How does a binder grip a mostly helical surface on which greasy leucine, valine and methionine side chains lie among charged aspartates and lysines? It has to cover the former without stranding the latter away from water or a partner. Here a nanobody faces that problem on a co-chaperone DjlA N-terminal domain-containing protein from Leeia.

Target sequence: MKHYALNSPEAMARILAMMIITDADVHPHEIELLDELNIYDVIGISRESFTQVFHDYLGDLSDEMDAEGHVQLVSSARLDEMLDCVTDPKKRLLTAAILLDISKSDHDLSEVEIAVFQHILAHWHITLDDIQSAMSEL

Starting nanobody: QVQLVESGGALVQPGGSLRLSCAASGFRLLLRVMRWYRQAPGKEREWVAGMNMFLGETSYEDSVKGRFTISRDDARNTVYLQMNSLKPEDTAVYYCNVKIAGDYWGQGTQVTVSS

The predicted pose of the binder on its target:
């Protein structure tokens, strides 16, 4: 796994990239949605750097491929390692809010995507109420 | 429709203070970075300050650091620029900005610092 600084924009971006490819059905519209929402600004990364993070993540998956061409798209060990690179509570909430906003906007969530999202929330000790409260302007 | 409306520009003496307002509508402020720019006569528009609305992190151009403070009022969907210790070189039209798919600007508000 490529190393990113704790709480860096790249550490957050990699989690977003992982979710986009979780069920191996990458929709061009999901990439377009990131552009339309301009999530790059709020996480503090350029579009070019996000694309590089995405590419590097695909490379990391490829390096884990066995001789028969099999790779786990989601591994608890890999996921927990990535999640532990984001330790700041506000950045955890921001990442979770972006993941939820993407999921609500555009597509069928697969059973795998739901399970991964629930795992992220459990690992970070965040509830859906925490995210909704952080998103509320009340 | 995304709209930004600046207000609060005035004529003030050197050393004085002003607070500018940027009232936002048509989008959720929370997942955005809000920015202030300014344009002096005969000069290009320059960035002044920014605020990550979710994280609360602020940043400032060097010449205004310590004198200007960006803040917000979520109930009014408004971002502020508090300007203290004003100098003649701060004279400019001040613009509020947000980037969504592209840049959105307000109409600007004139700040004039002169004796």
């Amino acid at each position: 796994m490529k190393h990113y600084a704790l709480n860096s924009p790249e550490a957050m971006a990699r989690i977003l990239a992982m979710m986009i490819i979780t069920d191996a059905d990458v929709h061009p519209h999901e990439i377009e949605l990131l552009d339309e929402l301009n999530i790059y600004d709020v996480i503090g990364i350029s579009r070019e750097s996000f694309t590089q993070v995405f590419h590097d993540y695909l490379g990391d998956l490829s390096d884990e491929m066995d001789a028969e061409g099999h790779v786990q798209l989601v591994s608890s060990a890999r996921l927990d390692e990535m999640l532990d690179c984001v330790t700041d509570p506000k950045k955890r909430l921001l990442t979770a809010a972006i993941l939820l906003d993407i999921s609500k906007s555009d597509h069928d969530l697969s059973e795998v995507e739901i399970a991964v999202f629930q795992h992220i929330l459990a690992h970070w000790h965040i509830t859906l109420d925490d995210i909704q409260s952080a998103m509320s302007e009340l | 429709q995304v709209q930004l409306v600046e207000s609060g520009g005035a004529l003030v003496q050197p050393g004085g203070s002003l607070r500018l307002s940027c009232a936002a509508s048509g989008f959720r402020l929370l997942l955005r970075v809000m920015r202030w720019y300014r344009q002096a006569p005969g000069k290009e528009r320059e960035w002044v300050a920014g605020m990550n609305m979710f994280l609360g992190e602020t940043s400032y151009e060097d010449s205004v650091k310590g004198r200007f403070t960006i803040s917000r009022d979520d109930a009014r969907n408004t971002v502020y620029l508090q300007m203290n210790s004003l100098k003649p070189e701060d004279t400019a039209v001040y613009y509020c900005n947000v980037k969504i798919a592209g840049d959105y600007w307000g109409q600007g508000t004139q700040v004039t610092v002169s004796s």

Every structure and effect described here is predicted, and none rests on a binding measurement. Numbering runs sequentially along each chain rather than by an antibody scheme. Each round makes replacements in the reference, the best design so far.

Q: Binder Leu30, in CDR1, rests against target Met135. Hypothetically, would p.Leu30Ile make binding worse or better?

A: Better, by prediction, and this becomes the reference. Ile30 keeps Met135 and adds target Glu137, which binder Asp74 now also meets. Branching nearer the backbone may suit this surface.

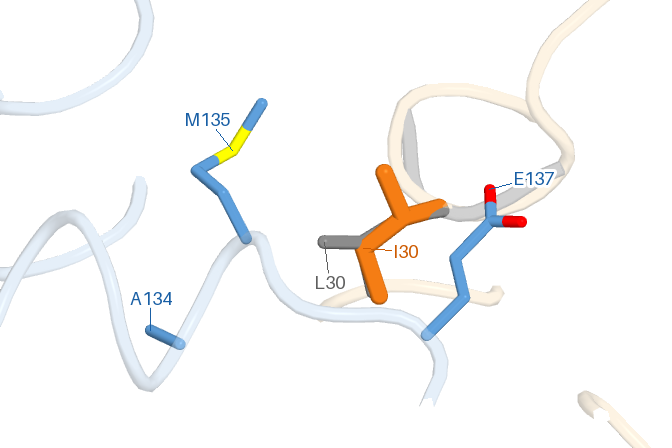
The p.Leu30Ile site, with the old side chain gray, the new one orange, and target Ala134, Met135 and Glu137 blue. Throughout, dashed lines are the polar contacts of just the one model drawn; the description keeps to bonds found in a majority of the models.

Q: Binder Arg32 hydrogen-bonds to the target's Leu37 backbone, and Phe54, in CDR2, lies against target Leu93, Leu94 and Ala134. Does p.Arg32Glu/p.Phe54Trp bind more tightly or more loosely?

A: Far more loosely, the prediction says, so the reference stands. No reliable bound arrangement emerges, leaving no contacts to show whether reversed charge or added bulk is responsible.

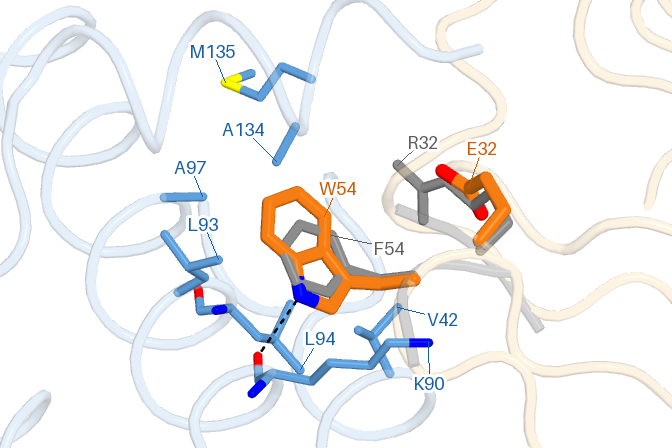
The p.Arg32Glu/p.Phe54Trp sites, with target residues including Leu93, Leu94 and Ala134.

Q: Binder Ala101, in CDR3, grazes target Asp35 and Glu36. Would p.Ala101Asp bind better or worse than the reference?

A: Worse, as modelled, and it is dropped. Aspartate makes the same faint contacts, but probably suffers repulsion from these acidic neighbours.

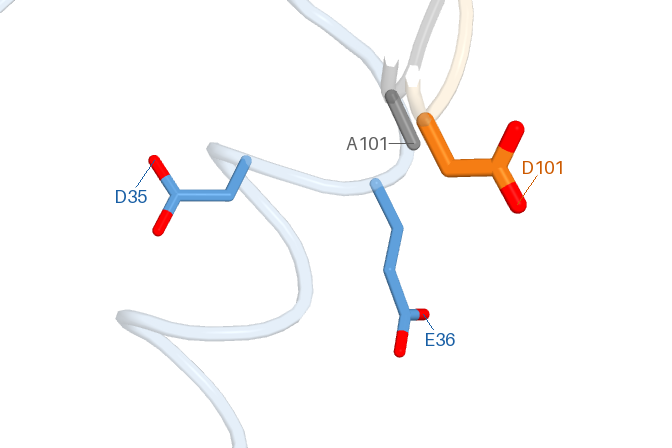
The p.Ala101Asp site beside target Asp35 and Glu36.

Q: Binder Gly56 has no lasting target contact, while the Lys99 backbone hydrogen-bonds to target Asn38. Any binding benefit from p.Gly56Gln/p.Lys99Ser?

A: No predicted benefit, no harm, and the reference stays. Gln56 brushes target Lys90 and Glu137; Ser99 keeps the backbone bond and adds another to Asn38. That bond may merely replace one with water.

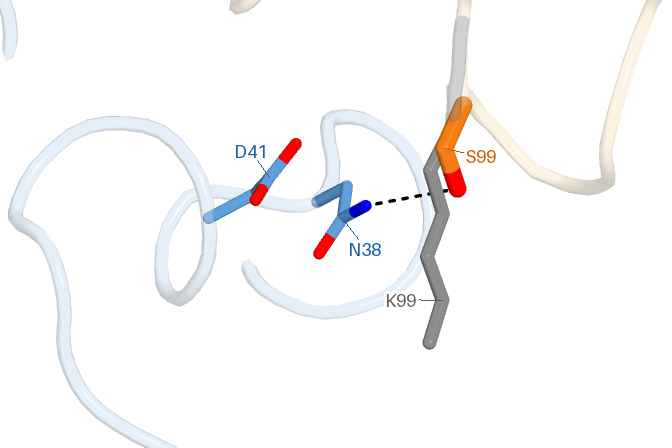
The p.Lys99Ser site with target Asn38 and Asp41.

Q: Binder Leu31, in CDR1, touches target Met135, and Asp103, in CDR3, has no steady partner. Would p.Leu31Tyr/p.Asp103Ser make binding worse or better?

A: Better, by prediction, and both are carried forward. Tyr31 nestles among target Leu37, Val42, Leu94, Ala97, Ile98 and Asp101, hydrogen-bonding to Asp101 and the Ala97 backbone. A ring with a polar tip plausibly suits this greasy patch and its acidic edge. Ser103 makes no steady contact, but removing a negative charge may also contribute.

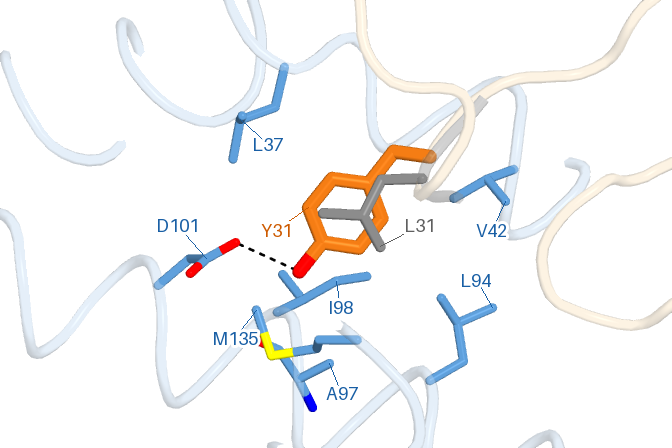
The p.Leu31Tyr site, with target residues including Leu37, Ala97, Ile98 and Asp101.

Q: Binder Phe54 now meets target Leu93, Leu94, Ala97 and Leu138, and Lys99 retains its backbone bond to target Asn38. Does p.Phe54Glu/p.Lys99Asn bind more tightly or more loosely?

A: Much more loosely in the model, and neither is kept. Asn99 preserves the bond, while Glu54 touches target Val42, Leu94 and Leu138. Placing a carboxylate among hydrocarbons is probably costly, though the replacements are not separated.

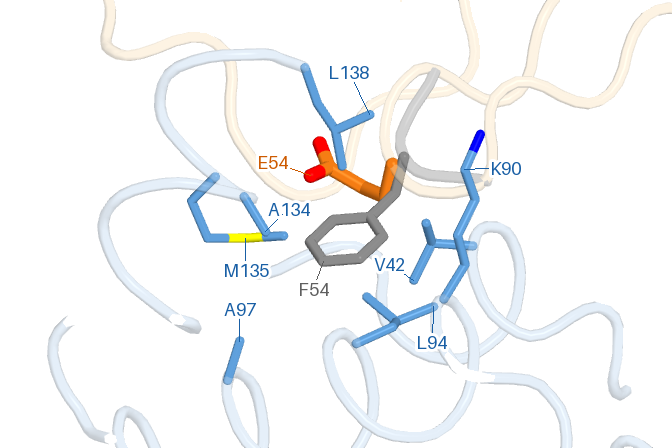
The p.Phe54Glu site, with target residues including Val42, Leu94 and Leu138.

Q: Binder Leu55, in CDR2, leans on target Lys90, Lys91 and Leu94, and the Ile100 backbone hydrogen-bonds to target Asn38. Would p.Leu55Met/p.Ile100His bind better or worse?

A: Far worse is the prediction, so the reference holds. Met55 keeps the same neighbours, but His100 only skims target Glu36 and Asn38. The lost bond and methionine's greater flexibility could both matter.

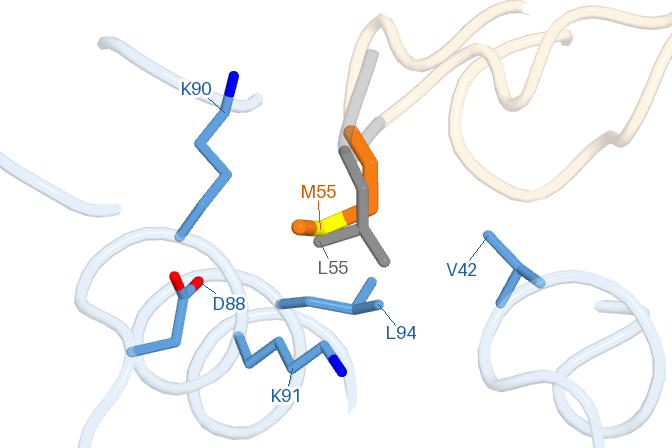
The p.Leu55Met site, with target residues including Lys90, Lys91 and Leu94.

Q: Binder Leu29, in CDR1, makes no consistent target contact. Any binding benefit from p.Leu29Ser?

A: Neither benefit nor harm is predicted, and the reference is unchanged. Ser29 hydrogen-bonds to the target's Leu37 backbone as binder Arg32 lets go of it. Binder Tyr31 gains a bond to target Asn38, while binder Ile100 and Arg28 lose hydrogen bonds. The trades seem to cancel.

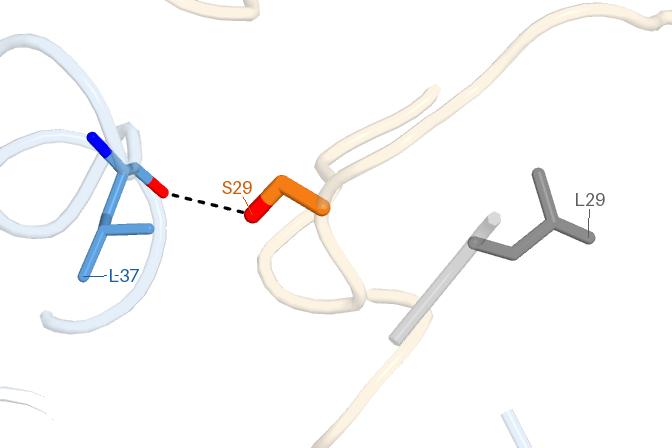
The p.Leu29Ser site near target Leu37, with the old binder laid onto the new pose.

Q: Binder Ile100, in CDR3, bonds through its backbone to target Asn38. Hypothetically, would p.Ile100Ala make binding worse or better?

A: Worse, as computed, so it is not adopted. Ala100 has no stable contact, and neighbouring Lys99 also loses its backbone bond to Asn38. In this setting, the larger side chain may help position the loop.

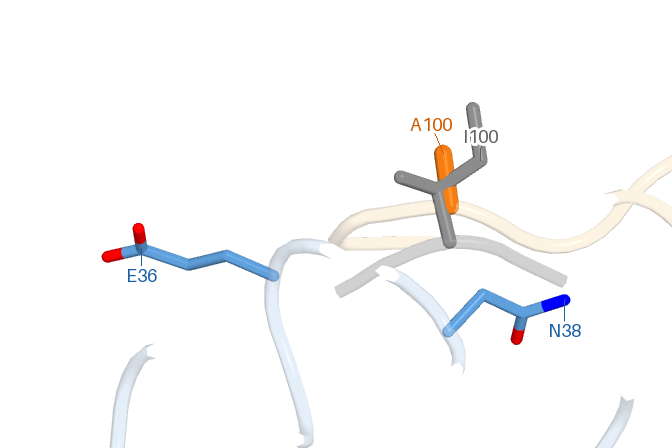
The p.Ile100Ala site with target Glu36 and Asn38.

Q: Binder Leu29 still lacks a steady partner, and Ile100 still bonds to target Asn38. Does p.Leu29Ser/p.Ile100Ala bind more tightly or more loosely?

A: More tightly, by prediction, and the pair becomes the reference, although one was neutral alone and the other harmful. Ser29 grazes target Leu138, and Ala100 grazes target Glu36, Leu37 and Asn38. Binder Tyr31 gains a backbone bond to Asn38 and contact with target Ile39, while Lys99 this time keeps its bond. The loops may settle differently together, but the contacts do not fully explain the gain.

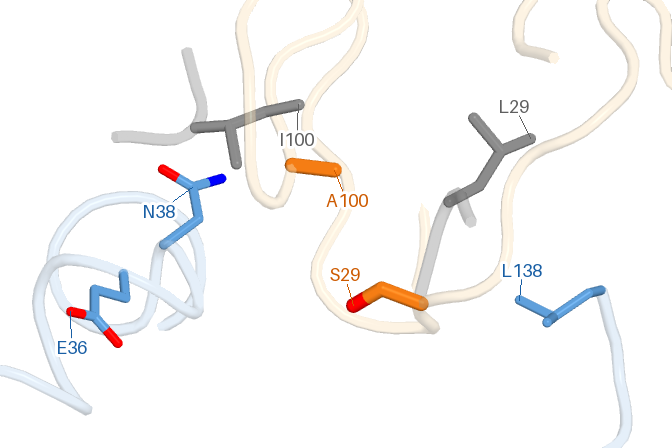
The p.Leu29Ser/p.Ile100Ala sites with target Glu36, Asn38 and Leu138.

Q: Binder Val33 touches target Asp41, and Leu55 lies along target Lys90, Lys91 and Leu94. Would p.Val33Ile/p.Leu55Phe bind better or worse?

A: Worse in the model, and both are discarded. Ile33 adds target Val42 and Phe55 keeps leucine's partners, but binder Glu57 loses its salt bridge to target Lys91. Extra bulk may disturb that pairing.

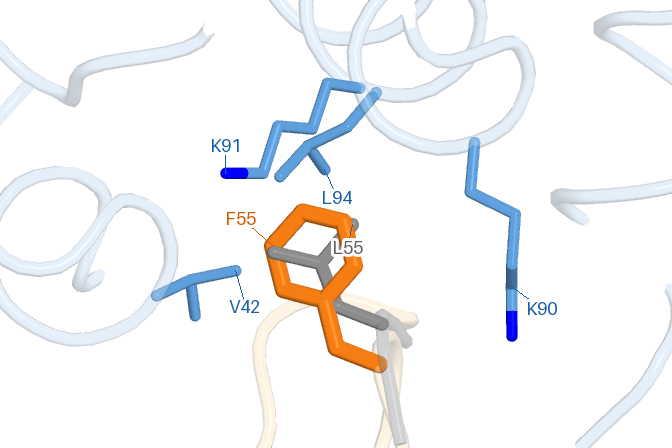
The p.Leu55Phe site with target Val42, Lys90, Lys91 and Leu94.

Q: Binder Arg35 forms a salt bridge with target Asp41, and Leu55 contacts target Lys90, Lys91 and Leu94. Any binding benefit from p.Arg35Ile/p.Leu55Tyr?

A: None; the pair is a large predicted liability and is dropped. Tyr55 retains those contacts, whereas Ile35 finds no steady partner. Losing the salt bridge is a likely cost, and the ring may add to it.

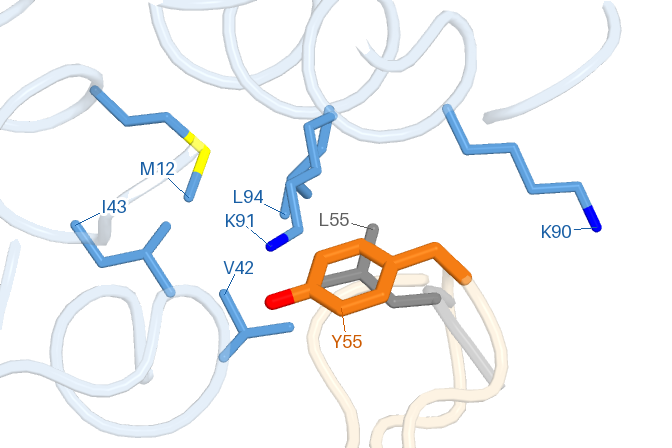
The p.Leu55Tyr site, with target residues including Lys90, Lys91 and Leu94.

Q: Binder Ser29 brushes target Leu138, and Phe54 covers target Leu93, Leu94 and Ala134. Would p.Ser29Arg/p.Phe54Glu make binding worse or better?

A: Far worse, as predicted, leaving the reference in place. Arg29 meets target Ser136 and Leu138, with a bond between its backbone and that of Ser136; Glu54 touches target Val42 and Leu94. Both pairs containing Glu54 fare badly, suggesting that this nonpolar patch resists charge.

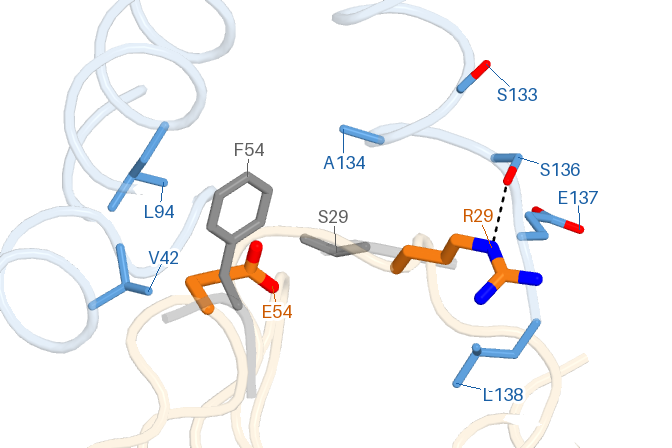
The p.Ser29Arg/p.Phe54Glu sites, with target residues including Val42, Leu94, Ser136 and Leu138.

Q: Binder Val33 sits against target Asp41, and Asn52 hydrogen-bonds to the target's Val42 backbone. Does p.Val33Tyr/p.Asn52Trp bind more tightly or more loosely?

A: Much more loosely, by computation, and neither is retained. The binder cannot be placed with confidence, so crowding by the large rings is only a guess.

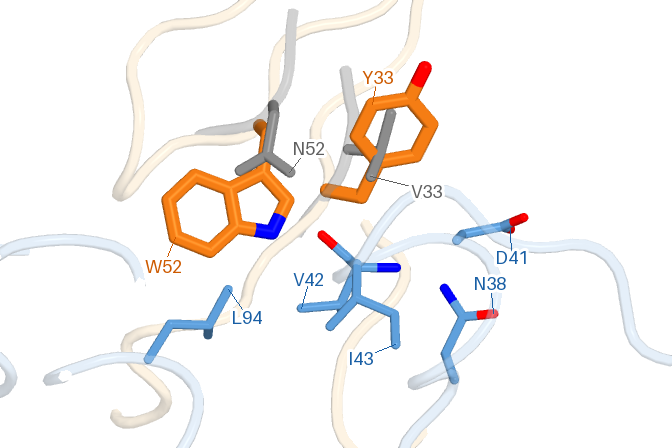
The p.Val33Tyr/p.Asn52Trp sites, with target residues including Asp41 and Val42.

Q: Binder Ile30 contacts target Met135 and Leu138, while Leu55 meets target Lys90, Lys91 and Leu94. Would p.Ile30Thr/p.Leu55Met bind better or worse?

A: Far worse, as modelled, so the reference remains. Thr30 loses Leu138; Met55 adds a backbone bond to Lys90, but binder Glu57 loses its bridge to Lys91. Reduced nonpolar cover and the broken bridge may share the blame.

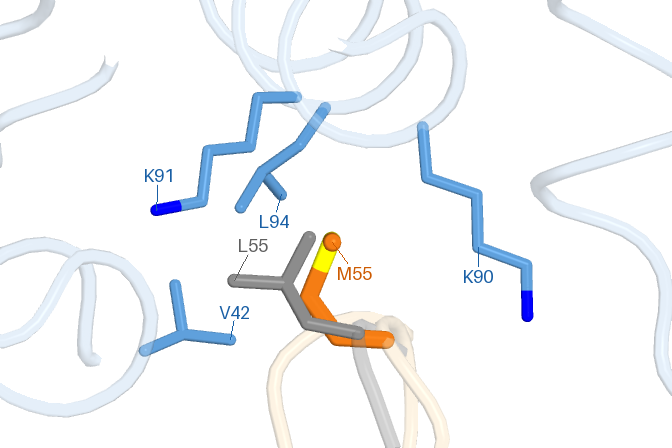
The p.Leu55Met site with target Val42, Lys90, Lys91 and Leu94.

Q: Binder Ile30 rests on target Met135 and Leu138, and Ala101 skims target Glu36. Any binding benefit from p.Ile30Trp/p.Ala101Lys?

A: None; a large loss is predicted, and the pair is set aside. Both new residues keep the old partners, but binder Phe54 slips off target Ala134 and binder Lys99 fits less closely against target Asn38. Tryptophan may displace its neighbours, though these small shifts hardly explain so large a loss.

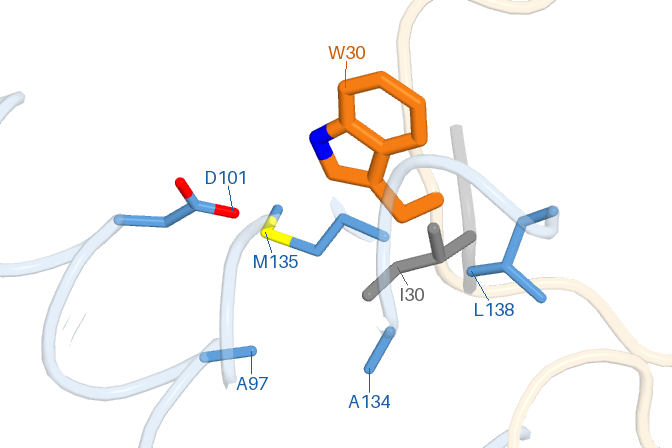
The p.Ile30Trp site, with target residues including Ala134, Met135 and Leu138.

The best design overall is p.Leu29Ser/p.Leu30Ile/p.Leu31Tyr/p.Ile100Ala/p.Asp103Ser. It is predicted to bind far better than the start, with a confidently modelled interface.

Final nanobody: QVQLVESGGALVQPGGSLRLSCAASGFRSIYRVMRWYRQAPGKEREWVAGMNMFLGETSYEDSVKGRFTISRDDARNTVYLQMNSLKPEDTAVYYCNVKAAGSYWGQGTQVTVSS

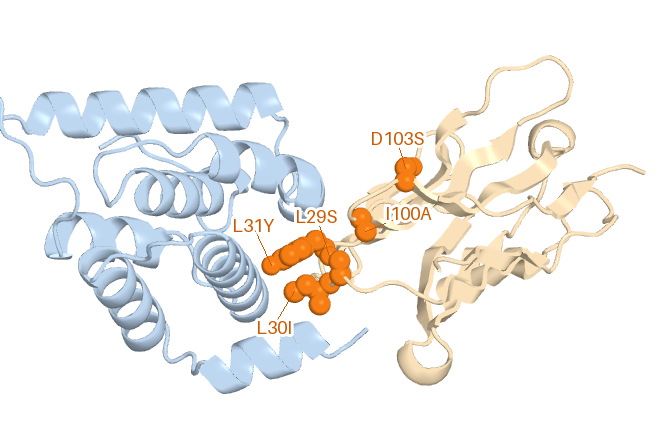
The whole final complex, with the target pale blue, the binder pale orange and side chains that differ from the start as orange spheres.

For this target, the predictions favor a nonpolar centre supplied by CDR1 and CDR2. Binder position 30 suits isoleucine against target Met135 and Leu138, and position 31 suits tyrosine, whose ring covers hydrocarbon while its hydroxyl can reach target Asp101. Binder Phe54 and Leu55 cover the surface around target Leu94.

Polar links surround that centre: binder Arg35 to target Asp41, binder Glu57 to target Lys91, binder Asn52 to the target's Val42 backbone, and the binder's Tyr31 and Lys99 backbones to target Asn38. The small binder residues Ser29 and Ala100 are favored only together.

The predictions argue against aspartate at binder position 101. From paired replacements, and so less certainly, they also discourage glutamate at 54, losing Arg32 or Arg35, exchanging Leu55, threonine or tryptophan at 30, and extra bulk at 33, 52 or 54.